A hydrophobic patch bordered by acidic residues poses a double problem: a binder must cover the greasy side chains while accommodating the charges and backbone groups around them. Such a site lies on the cytidine and deoxycytidylate deaminase zinc-binding region from Paenibacillus, here paired with a 91-residue helical minibinder. Structures and outcomes alike are computed, with each edit's effect inferred from the modelled interface rather than measured.

Target sequence: MMYIEEVLKLAVELADENEQSGRGGRYGAVLMMNGIIIATGTNDVTRNCDPTAHAEIQAIRTACHTLKITELKDCEMYASDEPCPMCMSAIRWSGINRIYYARPSEPGFQTEWNERAVFASLHPME

Starting binder: SFLERLERRVRRLVRGFRSREAAALIVRAMEMIREAGDLLLLERLAAFSGLRALERLRRRGEISERQYRDTADVLRQAEDRADREIERRRR

The binder's second helix lies against the target strand carrying Ile36, Ile37 and Ile38, while its third spans that strand and the target helix carrying Glu6, Leu10 and Glu13. Each step edits the parent, meaning the best design so far.

Step 1 puts methionine in place of the binder's Leu39 and glutamine in place of Leu41, and is predicted to strengthen binding. In the loop before the third helix, Leu39 touched only target Leu14; methionine also reaches Glu13 and Glu17. Gln41 keeps target Glu13 but gives up Lys9 and Leu10. A flexible chain and a polar amide plausibly suit this acidic rim, though their contributions cannot be separated. Both edits enter the parent.

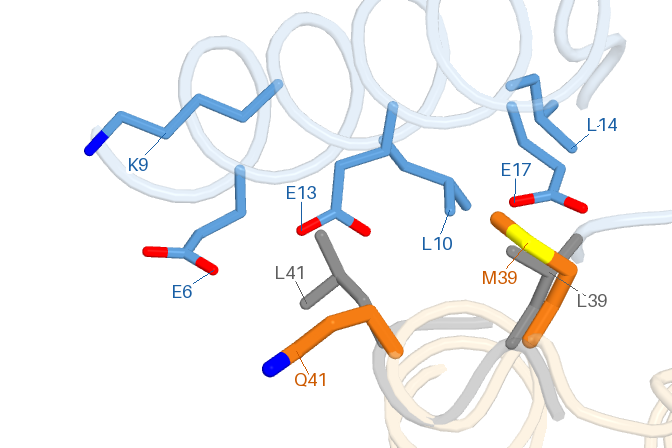
Met39 and Gln41 near target Leu10, Glu13, Leu14 and Glu17, with old side chains gray, new ones orange and target residues blue. The close-ups each come from a single predicted structure, whose polar contacts are dashed; only those that persist from model to model count as bonds in the text.

Step 2 tries lysine in place of Arg28, in the binder's second helix, for a large predicted loss. Arginine hydrogen-bonded to the backbone of target Ile38 and rested against Ile38, Thr66 and Leu67. Lysine still touches Ile38 and bonds to Thr66, but loses the backbone bond and Leu67. Binder Ser49 also loses its bond to the target's Ile37 backbone. Positive charge alone appears insufficient, and arginine stays.

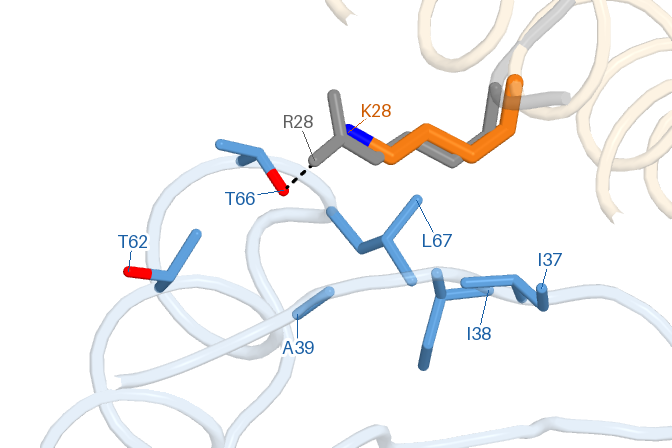
Lysine in place of Arg28, beside target Ile38, Thr66 and Leu67.

Step 3 combines phenylalanine in place of binder Leu25 with tryptophan in place of Leu45, and is computed to be strongly unfavorable. Both rings touch more of the target: position 25 adds Asn34 and Ile36 to Met33, and position 45 adds Tyr3 and Ile37 to Glu6 and Leu10. However, binder Arg44 loses its salt bridge to target Glu6, and Ser49 its backbone bond. The bulk may displace these polar pairings. Neither edit is kept.

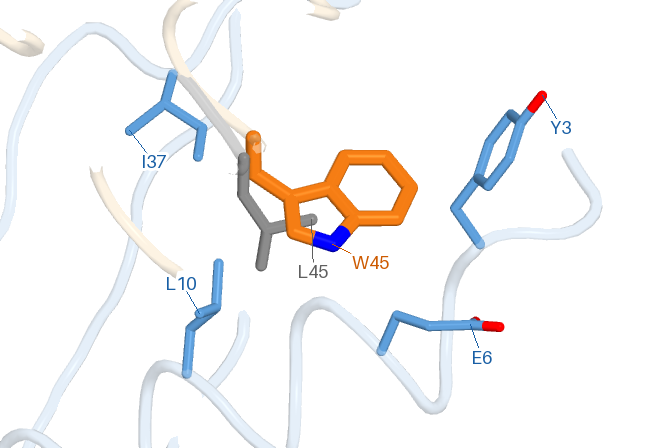
Tryptophan in place of Leu45, among target Tyr3, Glu6, Leu10 and Ile37.

In step 4, tryptophan in place of Leu42 and phenylalanine in place of Ala46, both in the binder's third helix, are predicted to weaken binding greatly. Leu42 sat against target Leu10 and Thr40, and Ala46 just grazed Ile37. The variant cannot be placed reliably on the target, so crowding is only a guess. The parent stands.

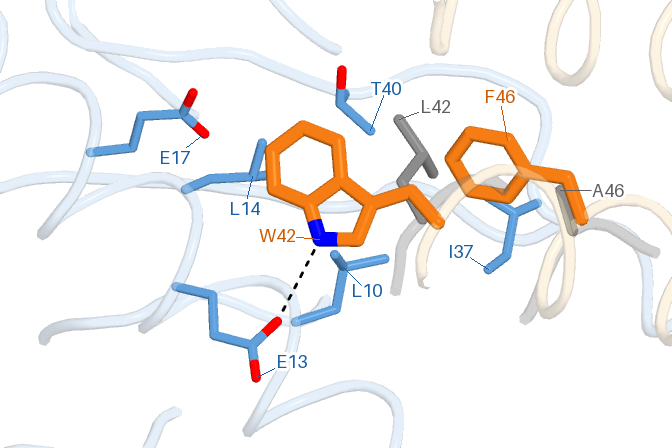
Trp42 and Phe46, with target Leu10, Leu14, Ile37 and Thr40.

Step 5 places lysine in place of binder Leu42 and phenylalanine in place of Leu45, and the predicted loss is again large. Lysine hydrogen-bonds to target Thr40 but leaves Leu10. Phenylalanine contacts target Val7, Leu10, Met32 and Ile37 but leaves Glu6, and the Arg44 salt bridge disappears. Either a charge near hydrophobic surface or the larger ring could be responsible. Both leucines remain.

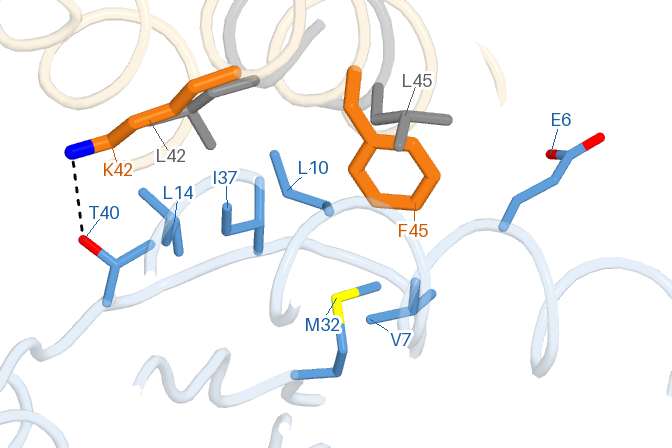
Lys42 and Phe45, near target Val7, Leu10, Met32, Ile37 and Thr40.

Glutamine in place of binder Arg28, in step 6, is computed to be highly unfavorable. It retains the bond to the target's Ile38 backbone and the contacts with Ile38, Thr66 and Leu67, while binder Leu25 gains Ile36. The contacts do not explain this result. Taken with lysine, it suggests that arginine's charge and broad hydrogen-bonding tip matter together, and Arg28 is retained.

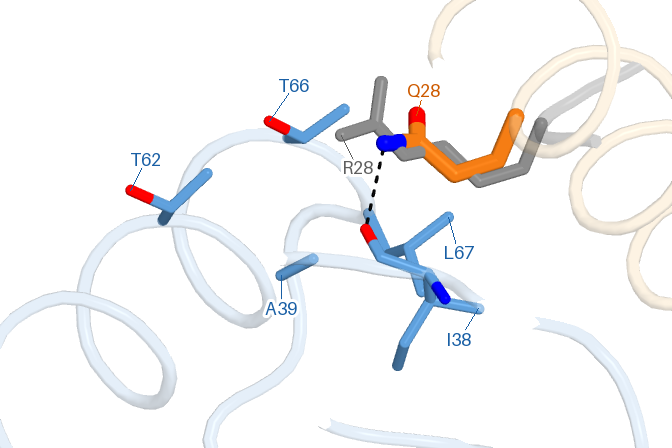
Glutamine in place of Arg28, beside target Ile38, Thr66 and Leu67.

Step 7 introduces alanine in place of binder Gly50 and gives a predicted gain. Glycine made no consistent contact; the new methyl group brushes target Ile36, which binder Leu25 now touches too. Alanine also favors helical structure, so it may steady the third helix while filling a small gap. Ala50 joins the parent.

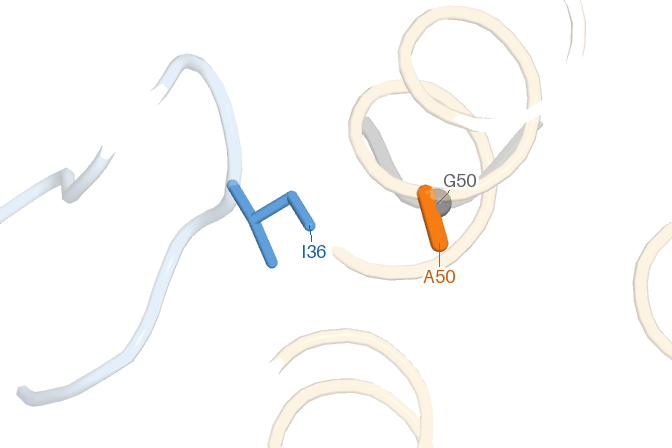
Alanine in place of Gly50, next to target Ile36.

Step 8 pairs glutamate in place of binder Leu42 with valine in place of Ala78, and is predicted to weaken binding sharply. Glutamate stays against target Leu10 but loses Thr40, setting a charge beside a hydrocarbon side chain. Position 78, in the fourth helix, has no lasting target contact before or after. Both edits are dropped.

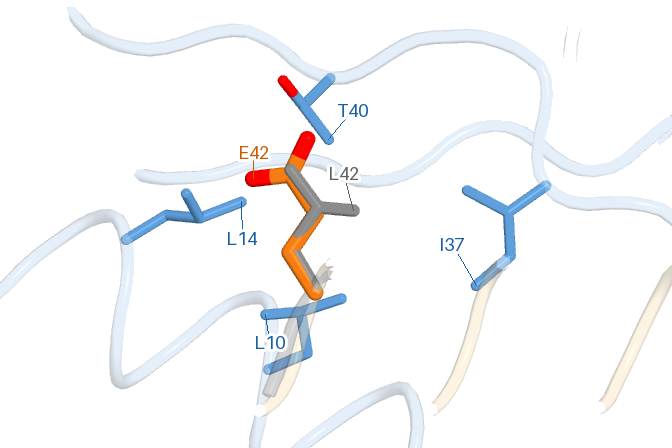
Glutamate in place of Leu42, with target Leu10, Leu14, Ile37 and Thr40.

Step 9 tests glutamate in place of Leu42 alone, and is computed to be unfavorable, though less severely. Contacts with target Leu10 and Thr40 both persist, so the likely cost is stripping water from a carboxylate. The comparison suggests that Val78 added to the previous loss indirectly. Leucine stays.

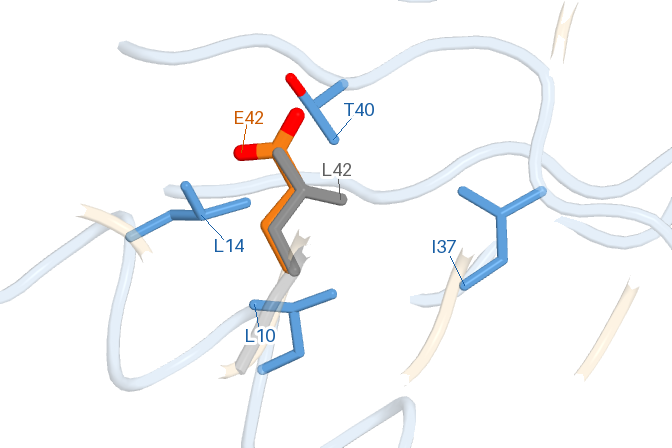
Glu42 as a single edit, among target Leu10, Leu14, Ile37 and Thr40.

With glutamine in place of binder Leu45, step 10 yields a predicted loss. Glutamine holds target Leu10 but not Glu6. Although binder Leu42 gains Ile37, Arg44 loses its salt bridge, Phe48 leaves target Tyr3 and Ser49 loses its packing against Ile36. Leucine, which is kept, seems to seat this whole stretch of helix.

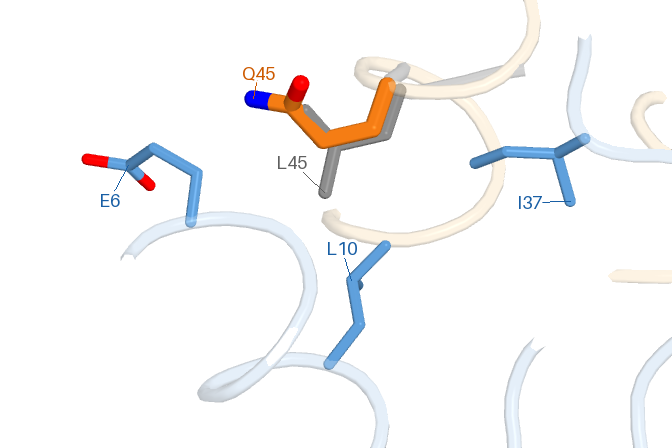
Glutamine in place of Leu45, near target Glu6, Leu10 and Ile37.

Step 11, arginine in place of binder Ser49, is predicted to weaken binding substantially. Serine nestled against target Ile36 and bonded to the Ile37 backbone. Arginine instead forms a salt bridge with target Glu13 in a shifted pose, losing the binder's Leu25 contact with Ile36, its Leu45 contact with Leu10 and its Arg44 salt bridge. The long chain probably cannot fit where serine sat, and it is discarded.

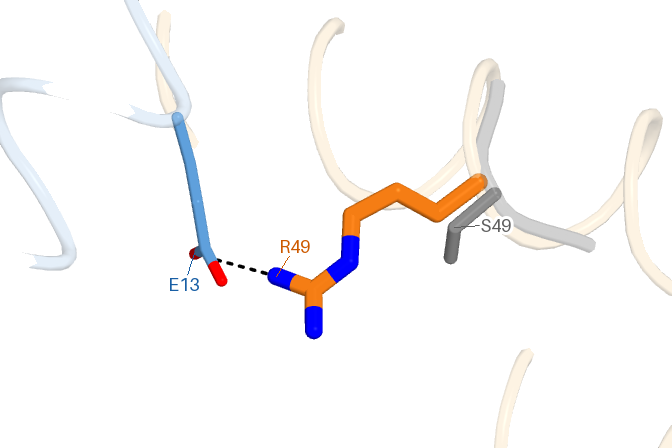
Arginine in place of Ser49 with target Glu13, the old binder laid onto the new pose.

Asparagine in place of binder Arg44 brings a large predicted loss in step 12. The salt bridge to target Glu6 gives way to no stable contact, and Ser49 slips off Ile36. A short, neutral amide presumably lacks both the reach and the charge needed here. The parent is unchanged.

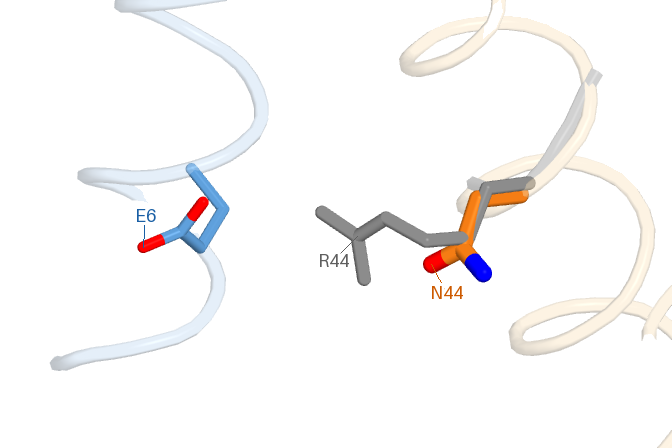
Asparagine in place of Arg44, with target Glu6.

Step 13 uses tyrosine in place of binder Leu25 and asparagine in place of Leu45, and is computed to be very unfavorable. These leucines covered target Met33 and Ile36, and Glu6 and Leu10, respectively. No dependable arrangement emerges for the variant, so blame cannot be divided, and neither edit survives.

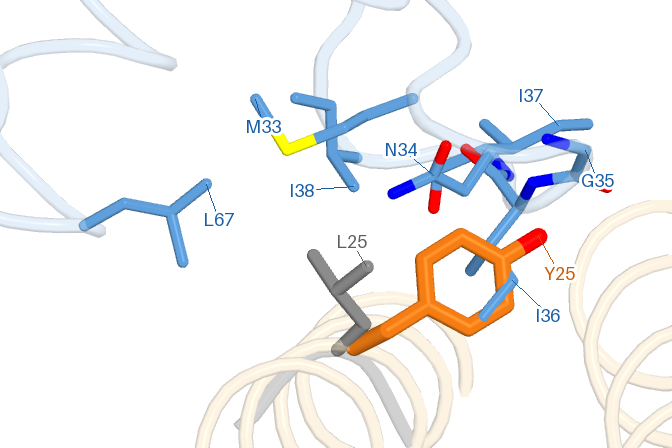
Tyrosine in place of Leu25 near target Met33 and Ile36, the variant laid onto the earlier design's pose.

In step 14, phenylalanine in place of binder Leu25, by itself, produces a steep predicted loss. Where leucine met target Met33 and Ile36, the model now leaves the binder's position uncertain. All the aromatic variants here fare poorly, suggesting that a rigid ring fits badly even when hydrophobic. Leu25 remains.

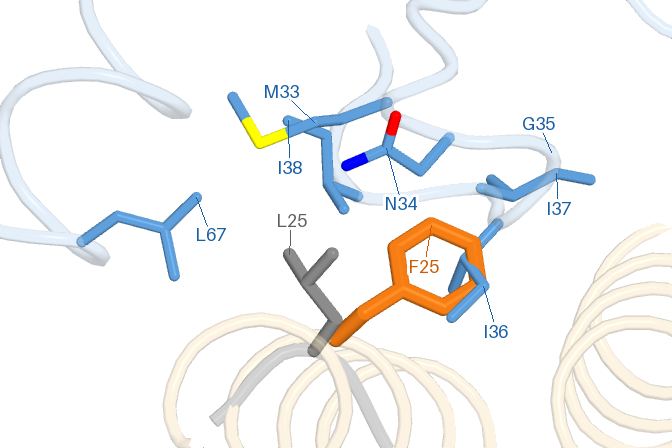
Phenylalanine in place of Leu25 near target Met33 and Ile36, the variant laid onto the earlier design's pose.

Step 15 sets tyrosine in place of binder Ala50 and is predicted to weaken binding markedly. Alanine lightly touched target Ile36; with tyrosine, no trustworthy complex is found. The gap probably admits a methyl group but not a ring, so alanine is kept.

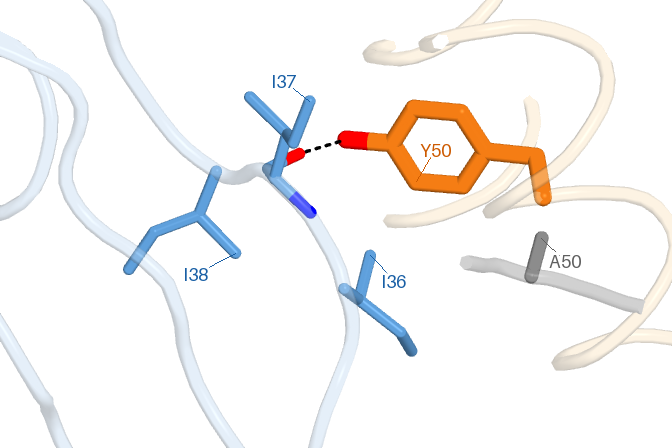
Tyrosine in place of Ala50, with target Ile36, Ile37 and Ile38.

Step 16 puts valine in place of binder Met32 and glutamate in place of Asp83, and is computed to be favorable. Methionine, in the second helix, lay across target Ile37, Ile38 and Ala39. Valine touches only Ile38, while binder Arg28 gains a hydrogen bond to target Thr66. Position 83, in the fourth helix, stays off the interface. Valine may let Arg28 settle better, or glutamate may stabilize its helix; neither is tested alone. Both are carried forward.

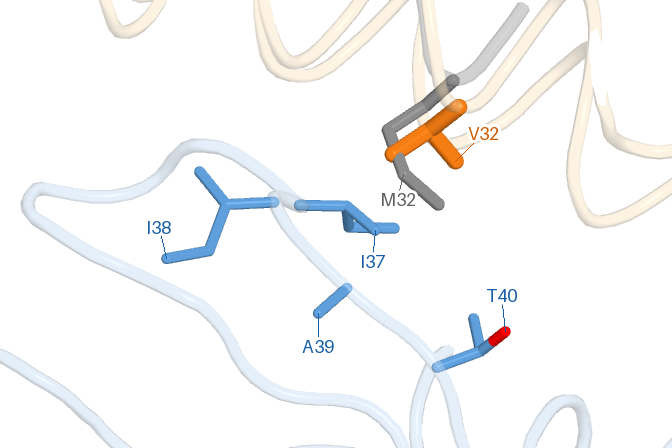
Valine in place of Met32, beside target Ile37, Ile38, Ala39 and Thr40.

This design is the best overall, with Val32, Met39, Gln41, Ala50 and Glu83 together giving a large predicted gain over the start and a confidently modelled interface.

Final binder: SFLERLERRVRRLVRGFRSREAAALIVRAMEVIREAGDMLQLERLAAFSALRALERLRRRGEISERQYRDTADVLRQAEDRAEREIERRRR

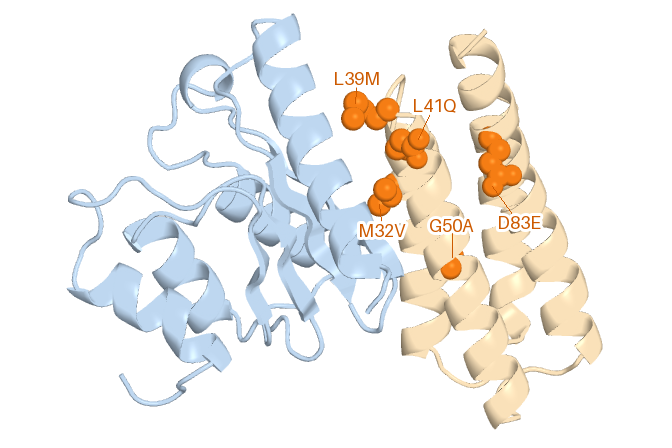
The final complex, with the target pale blue, the binder pale orange and side chains that differ from the start as orange spheres.

For this target, the predictions favor a hydrophobic center of moderate-sized side chains: binder Leu25 against target Met33 and Ile36, and Leu42 and Leu45 around target Leu10. They favor arginine at binder position 28 for the target's Ile38 backbone and Thr66, and at 44 for Glu6. Near target Ile36 and Ile37 they prefer small binder residues, serine at 49 and alanine at 50. Met39 with Gln41 suits the acidic rim, and Val32 is compatible with the strand, though each is supported only as part of a pair. The predictions disfavor aromatic rings at 25 and 50, charge at 42, a polar residue at 45, and extra bulk that adds contacts while displacing the Glu6 salt bridge or the bonds to the target's backbone.